# Substitutions in a minibinder against translation initiation factor IF-3

The target is bacterial translation initiation factor IF-3.

Target sequence: MFQPRIRANEWIRVPEVFLIDETGTSRGIISTREALNLARTADLDLVEVSPNAKPPVAKILDFGKYKYEQTKAQQRSRRGQNDGAVKEVRLSVKIDSHDFEVKAKRAEKFLSQGNKVKAGILFKGREIVHAHLGEALINRFIDRLVNTAKIEQAPTRQGRSIHTILSPK

Starting binder sequence: SAQERINRAEQAHYEGFAAKLFAFDAEKRREYGPDFDYTAEDEAELRRMYQEYFRENREMVARLRREAQ

Predicted structure:
Amino acid sequence: MFQPRIRANEWIRVPEVFLIDETGTSRGIISTREALNLARTADLDLVEVSPNAKPPVAKILDFGKYKYEQTKAQQRSRRGQNDGAVKEVRLSVKIDSHDFEVKAKRAEKFLSQGNKVKAGILFKGREIVHAHLGEALINRFIDRLVNTAKIEQAPTRQGRSIHTILSPK
Amino acid sequence: SAQERINRAEQAHYEGFAAKLFAFDAEKRREYGPDFDYTAEDEAELRRMYQEYFRENREMVARLRREAQ
């Protein structure tokens, strides 16, 4: 693999940067020396996140965490090109709040690993009443995952079931 | 956390919706007898109840997310 091209701290070669501080606030264009002092005061690193901008954009953050996140993003991109796995998550219309969150976190884990998620409900009892509950539940589940998933297949009712397919963002 | 507050609020709203649906079904069962099918008007009413629930839920979640910012 190619070495990372991410510059941090004393390896940033430009005299000025557009700084985003540790709170995510823009500090505008400042000298690299002052940006380094701000990063040191926050006990963090100054990382050149957009080297091709004019001036380059630097952000105050934990460099080790940033490198880990960059590596994870590369793995997701490769998995997206080659991934066809679909993981199933089953829901019940009588689900309580705790079990709902357990199922949601399981779906998040599958998605973070590059898998698609098929979330489904099998109805029991009177169909039409449970169909409306199922619609409510499946849409609530999708909304819970809005930051980690995109809808590949909208909720579809098929006989006594409803399901949706979600893919990684 | 903000997400835990949203989850609890959505659960309570969902349970209220379920109660309304089961009450509607029980009333129709008393009216039509034990092995009935919903009329087209009943199915339209159920769909309207769902659409109101969905609108209410979106508004509630949006408000709770704003309050968490």

All structures and binding effects described here are computed predictions, and none has been measured.

## Variant 1

Are Q3E and N7Y predicted to strengthen or weaken the complex? They do neither appreciably, so the starting design remains the baseline.

In the binder's first helix, Glu3 gives up a faint contact with target Arg144. Tyr7 keeps asparagine's hydrogen bond to target Glu101 and adds packing against Phe100, Glu101 and Arg144. The binder shifts, however, and its Tyr14 and Phe17 leave target Ala136, perhaps cancelling the gain.

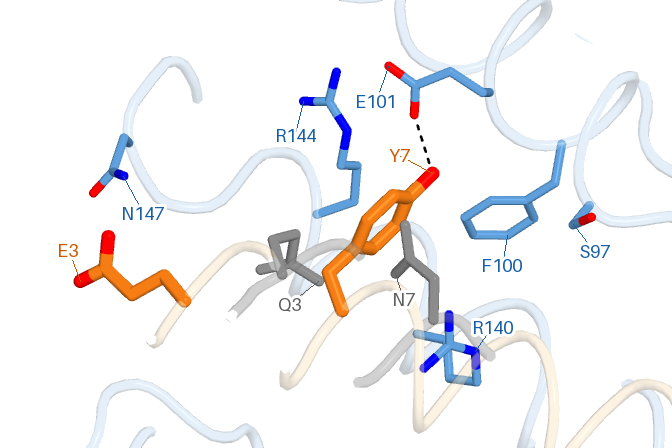
N7Y and Q3E near target Phe100, Glu101 and Arg144, with old side chains gray, new ones orange and target residues blue. The close-ups each come from a single predicted structure, whose polar contacts are dashed; the text goes by what most predictions agree on, which may be fewer bonds.

## Variant 2

Is predicted binding better after L46F and R58Y? Yes, and this becomes the baseline.

Both lie in the second helix. Leu46 touches only target His132, whereas phenylalanine also reaches Ile128 and Val129. Arg58 has no stable partner, but tyrosine rests against target Thr25 and Arg27 and hydrogen-bonds to Asp21 and Arg27. Either ring could help by covering more surface.

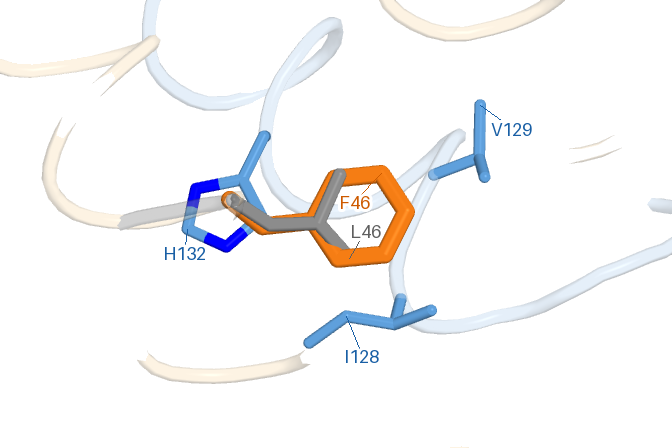
L46F beside target Ile128, Val129 and His132, with the old binder laid onto the new pose.

## Variant 3

What do E10R and F22M do to predicted affinity? They lower it sharply.

No reliable binding pose emerges. In the baseline's first helix, Glu10 lies against target Arg140, near Asp143, and Phe22 covers Val129 and Leu133. Repulsion from Arg140 or loss of the ring's hydrophobic surface could be responsible.

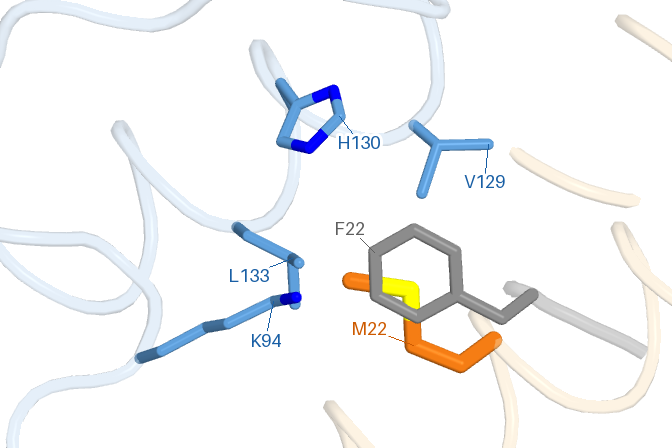
F22M with target Val129, His130 and Leu133.

## Variant 4

Do Q3R and Y50T loosen the binder's modelled hold? No, it becomes much firmer, and both join the baseline.

Arg3 packs against target Arg144 as glutamine does, despite the like charges. In the second helix, Thr50 trades tyrosine's packing on target His132, Glu135 and Ala136, and its hydrogen bond to Asn139, for a hydrogen bond to His132. Binder Asn7 gains hydrogen bonds to target Ser97 and Arg140. The smaller residue may let the helices settle better, though neither substitution is tested alone.

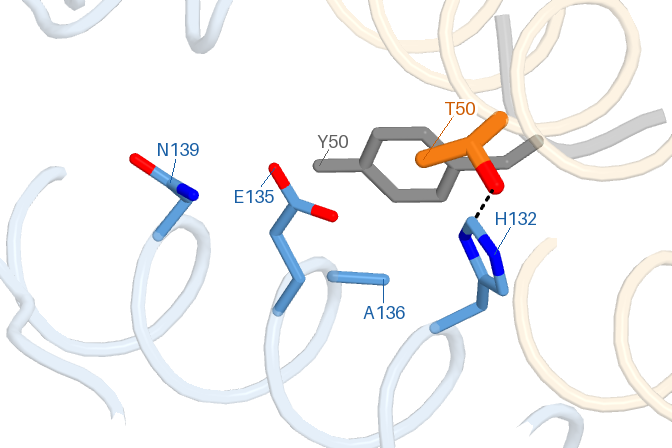
Y50T with target His132, Glu135, Ala136 and Asn139.

## Variant 5

How does predicted binding shift, if at all, with R3M and N7V? It shifts far downward.

Met3 only grazes target Arg144. Val7 touches target Glu101 but loses asparagine's hydrogen bonds to Arg140 and the Ser97 backbone. Nonpolar side chains may be a poor match for this polar patch.

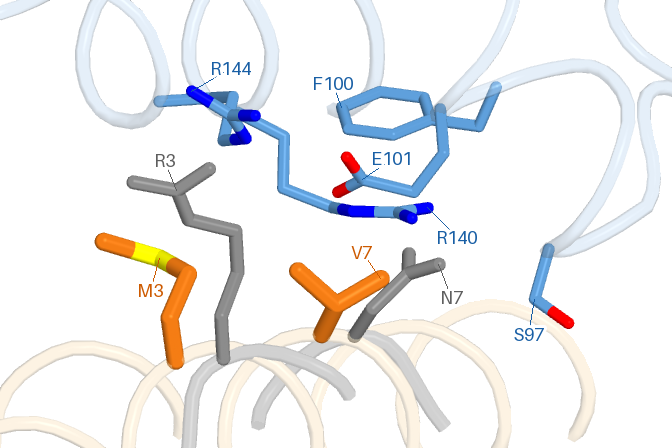
N7V and R3M near target Ser97, Glu101, Arg140 and Arg144.

## Variant 6

Do E10M and L21M strengthen or weaken the modelled complex? They weaken it greatly.

Met10 still contacts target Arg140 but lacks a complementary charge, which may outweigh relief from repulsion by Asp143. Farther along the first helix, Met21 keeps target Leu133 but exchanges Val129 for His132, perhaps fitting less snugly than leucine. Binder Asn7 also loses target Ser97.

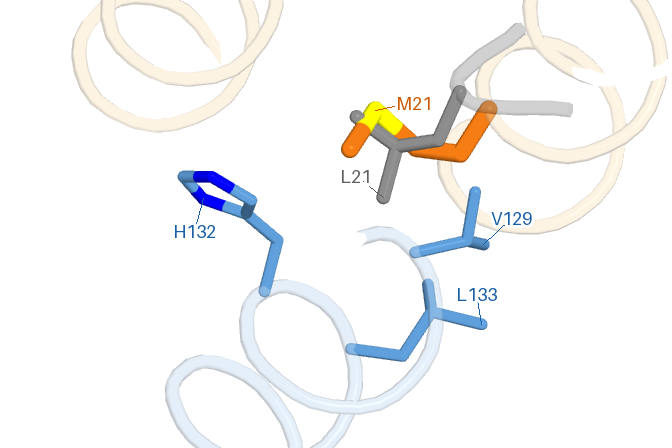
L21M with target Val129, His132 and Leu133.

## Variant 7

Is binding expected to be better after N7D and E10L? No, it is far worse.

Asp7 retains only its backbone hydrogen bond to target Arg140 and loses Ser97, plausibly because aspartate lacks asparagine's side-chain donor. Leu10 touches Arg140 without offering an opposite charge. The salt bridge from binder Arg65 to target Asp143 also disappears.

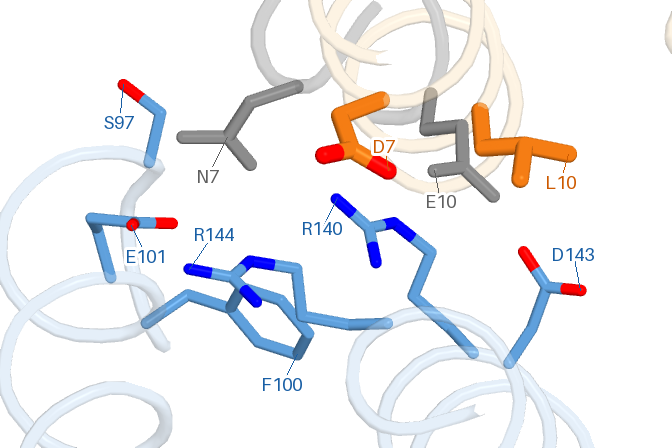
N7D and E10L near target Ser97, Arg140 and Asp143.

## Variant 8

What happens to predicted affinity with R8K and Q11M? It falls steeply.

Neither residue at position 8 steadily contacts the target. Gln11, in the first helix, hydrogen-bonds to target Arg140 and the Ile95 backbone. Methionine loses those bonds, instead packing against Ser97, Phe100 and Leu137, with a backbone hydrogen bond to Ser97. The pose moves, suggesting that glutamine's amide helps position the helix.

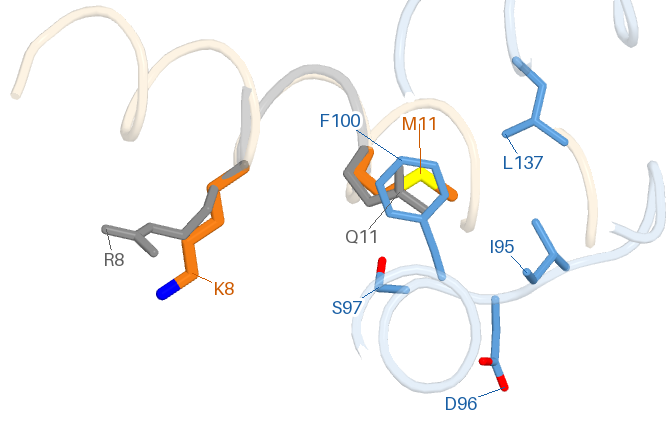
Q11M and R8K with target Ile95, Ser97, Phe100 and Leu137, the old binder laid onto the new pose.

## Variant 9

Do R29Q and Y58E reduce the predicted hold on the target? Yes, severely.

Gln29, in the first helix, removes a like charge beside target Arg126 but scarcely touches it. Glu58 loses tyrosine's packing on target Thr25 and Arg27, and the binder shifts. An opposite charge near Arg27 seems no substitute for the ring, though both substitutions may contribute.

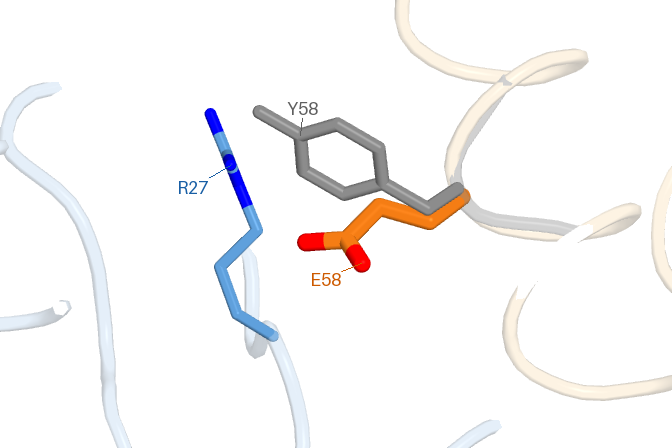
Y58E near target Arg27, with the old binder laid onto the new pose.

## Variant 10

Which way, if any, does A18V move predicted binding? It moves it far downward.

Ala18, in the first helix, sits against target Leu133, yet the larger valine barely contacts that residue. Binder Arg3 and Asn7 lose contacts too. The branched side chain probably keeps the helix from seating closely.

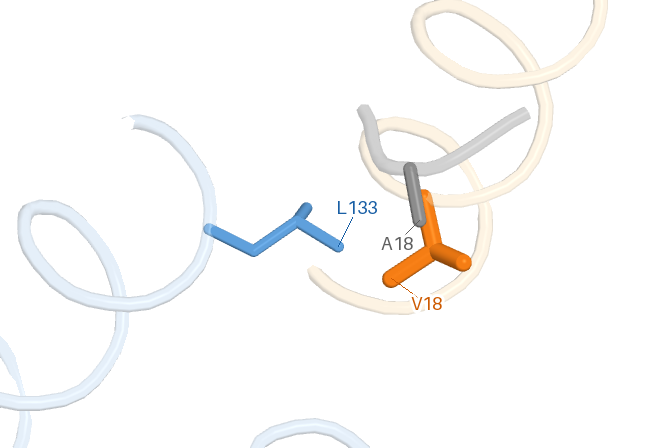
A18V beside target Leu133.

## Variant 11

Are N7E and F54T expected to strengthen or weaken the complex? They weaken it.

Glu7 loses the hydrogen bonds to target Ser97 and Arg140 and lies against the like-charged Glu101. In the second helix, Phe54 covers target Gly28, Glu135, Ala136 and Asn139, whereas threonine merely brushes Arg27 and Gly28. Both repulsion and lost packing are plausible causes.

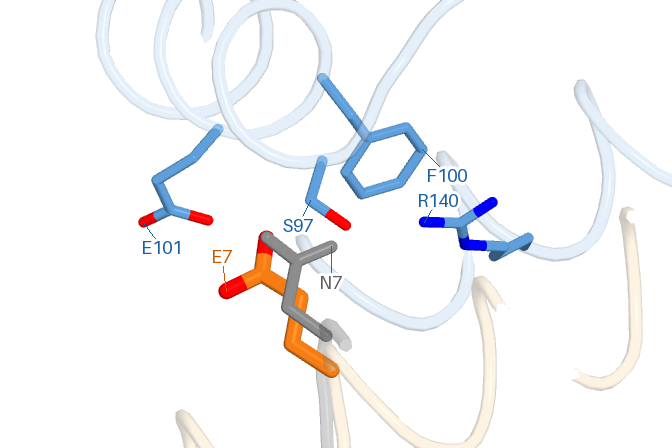
N7E with target Ser97, Glu101 and Arg140.

## Variant 12

Does predicted binding improve with R3K and E43D? No, it gets worse.

Lys3 keeps the charge but loses arginine's contact with target Arg144, and binder Asn7 leaves target Ser97. In the second helix, either acid at position 43 only skims target Ile128. Arginine's flat guanidinium group may therefore matter more than its charge.

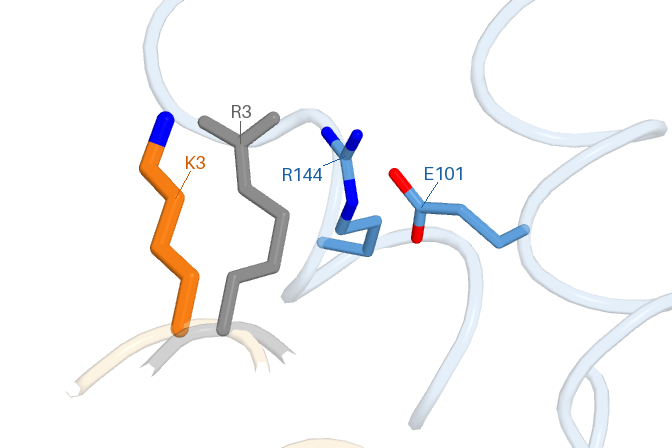
R3K near target Glu101 and Arg144.

## Variant 13

What does D25L do to computed affinity? It lowers it drastically.

Asp25, in the first helix, forms a salt bridge with target Arg126 and touches Val129. With leucine, no dependable pose is found. Since leucine cannot pair with arginine, the salt bridge is likely an important anchor.

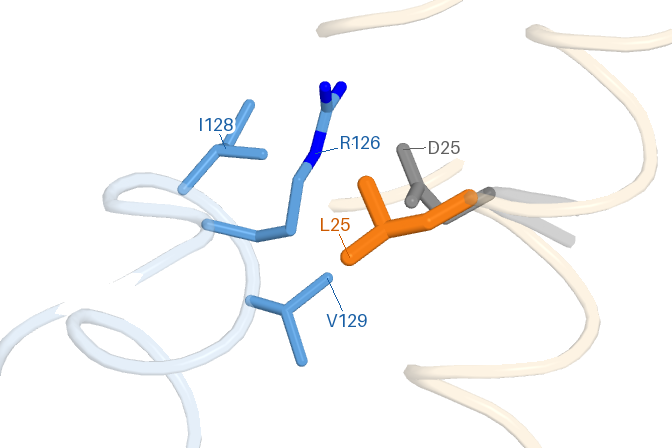
D25L near target Arg126, Ile128 and Val129, with the variant laid onto the earlier design's pose.

## Variant 14

Does F54M loosen the predicted hold? No, the hold becomes firmer, and Met54 enters the baseline.

Methionine preserves phenylalanine's packing against target Glu135, Ala136 and Asn139 while dropping Gly28, and binder Arg29 now rests against target Arg126. These contacts do not clearly explain the gain. A flexible chain may fit better than a ring while keeping the reach that threonine lacks.

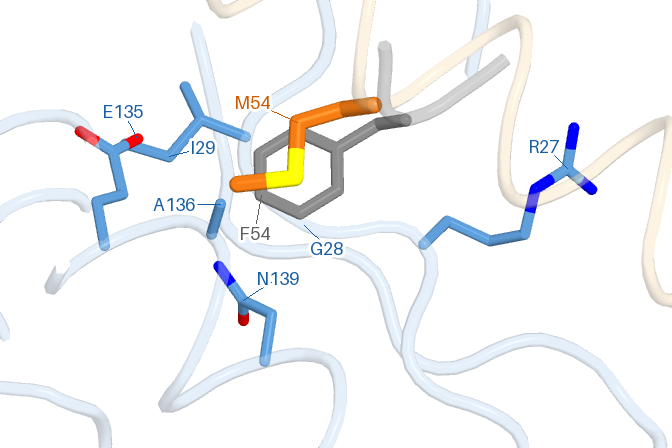
F54M with target Gly28, Glu135, Ala136 and Asn139.

## Variant 15

How does modelled binding shift, if at all, with F17W? It drops a long way.

Phe17, in the first helix, nestles against target His132, Leu133 and Ala136. Tryptophan yields no trustworthy pose, so its contacts are unknown, but its larger ring is probably too bulky here.

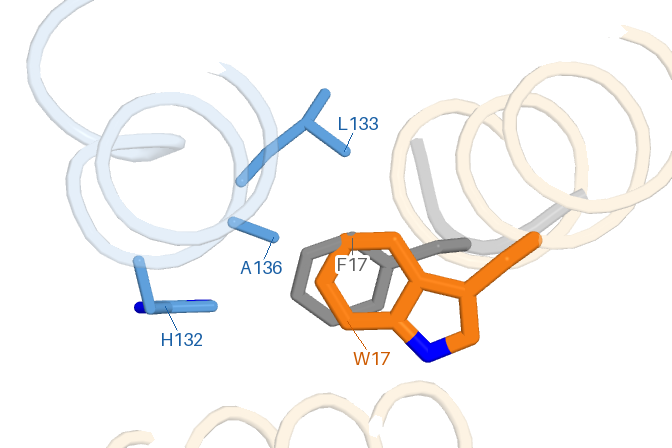
F17W with target His132, Leu133 and Ala136.

## Variant 16

Do R3Q and T50A strengthen or weaken the predicted complex? They weaken it.

Gln3 still packs against target Arg144. Ala50 touches target His132 but cannot make threonine's hydrogen bond, and binder Met54 loses target Glu135. This suggests that the hydroxyl at position 50 is useful, although position 3 may share responsibility.

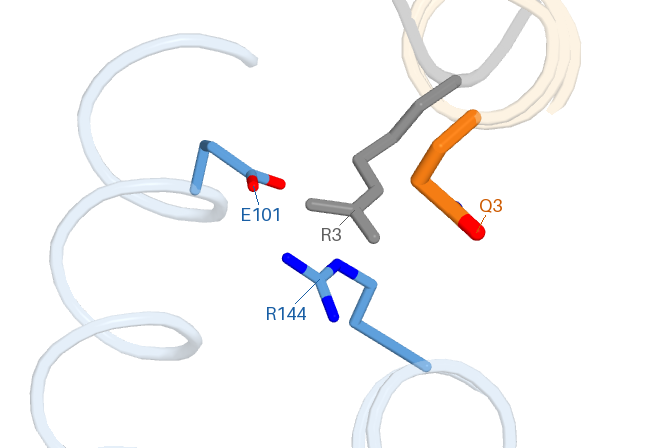
R3Q near target Glu101 and Arg144.

## Variant 17

Is computed binding better after Y14F and Y58N? No, it is worse.

In the first helix, Phe14 keeps tyrosine's packing against target Leu133, Ala136 and Leu137 but loses Val93, including a hydrogen bond to its backbone. Asn58 gives up target Thr25 and Arg27. Either the missing hydroxyl at 14 or the missing ring at 58 could account for the decline.

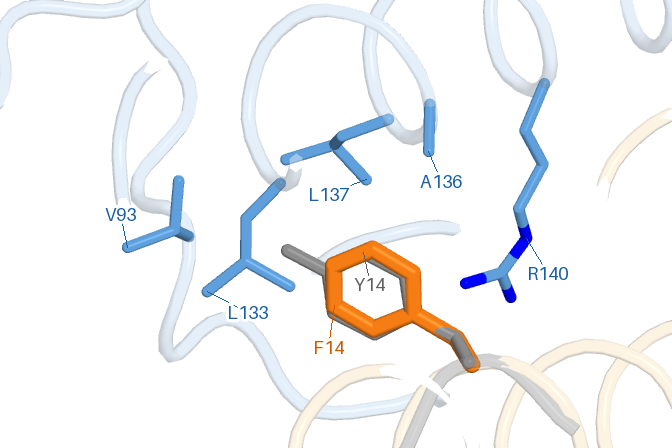
Y14F with target Val93, Leu133, Ala136 and Leu137.

## Variant 18

What do Y14F and L21V do to predicted affinity? They lower it greatly.

Phe14 again loses target Val93. The shorter Val21 touches target Val129 but no longer reaches Leu133, and binder Phe46 loses Val129. The drop exceeds that of the other Y14F variant, hinting that leucine's reach matters.

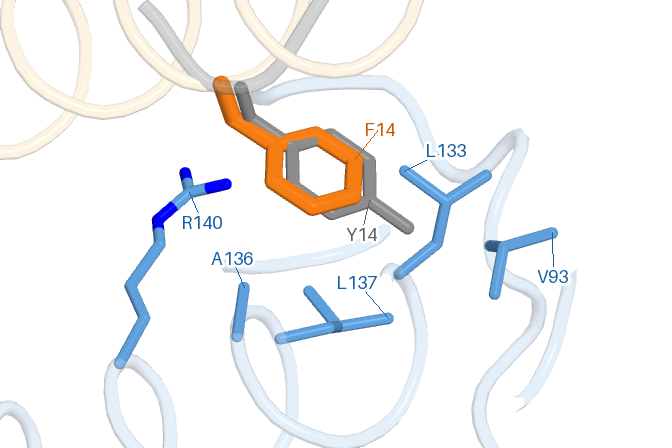
Y14F beside target Val93, Leu133 and Leu137.

## Variant 19

Does L21R reduce the binder's modelled hold? Yes, by a wide margin.

Arginine replaces leucine's packing against target Val129 and Leu133 with a hydrogen bond to the Val129 backbone and contact with His130. Binder Arg3 and Asn7 also lose contacts. A long, charged side chain appears ill suited to this hydrophobic patch.

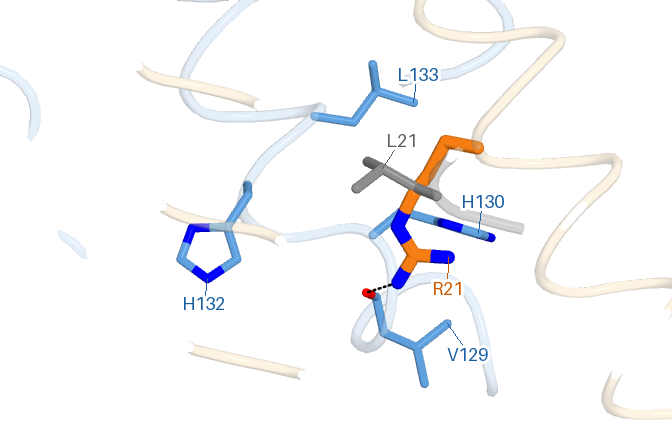
L21R with target Val129, His130 and Leu133.

## What this target wants from a binder

The best design overall carries Q3R, L46F, Y50T, F54M and R58Y. It is predicted to bind far better than the starting design, with a confidently modelled interface.

Final binder sequence: SARERINRAEQAHYEGFAAKLFAFDAEKRREYGPDFDYTAEDEAEFRRMTQEYMRENYEMVARLRREAQ

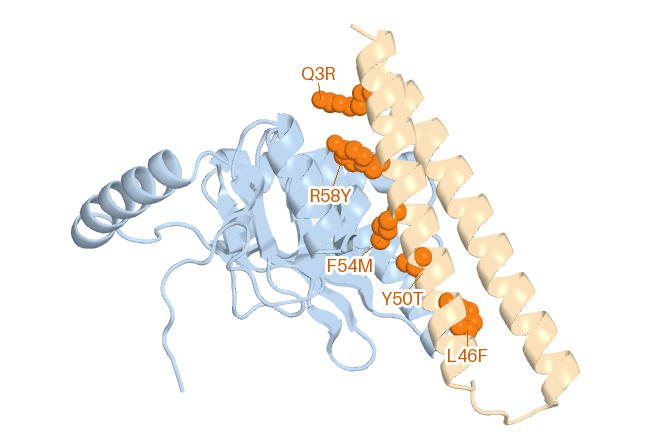
The final complex, with the target pale blue, the binder pale orange and side chains that differ from the start as orange spheres.

The predictions favor a closely fitted hydrophobic face on the binder's first helix. Tyr14, Phe17, Ala18, Leu21 and Phe22 gather around target Leu133, with Tyr14 also hydrogen-bonding to the Val93 backbone. Polar residues flank this core: Asp25 pairs with target Arg126, the amides of Asn7 and Gln11 engage the Ile95–Ser97 loop and Arg140, Glu10 lies against Arg140, and Arg3 against Arg144.

On the second helix, they favor an aromatic at 46 against target Ile128, Val129 and His132, a small hydrogen-bonding residue at 50 for His132, flexible methionine at 54 over Glu135, Ala136 and Asn139, and tyrosine at 58 against Thr25 and Arg27.

The clearest things to avoid, each tested alone, are extra bulk at 17 or 18, a positive charge at 21 and loss of the acid at 25. Paired substitutions also argue, less directly, against valine or acids at 7, replacing Glu10 or Gln11, and removing the hydroxyl at 14 or the ring at 58.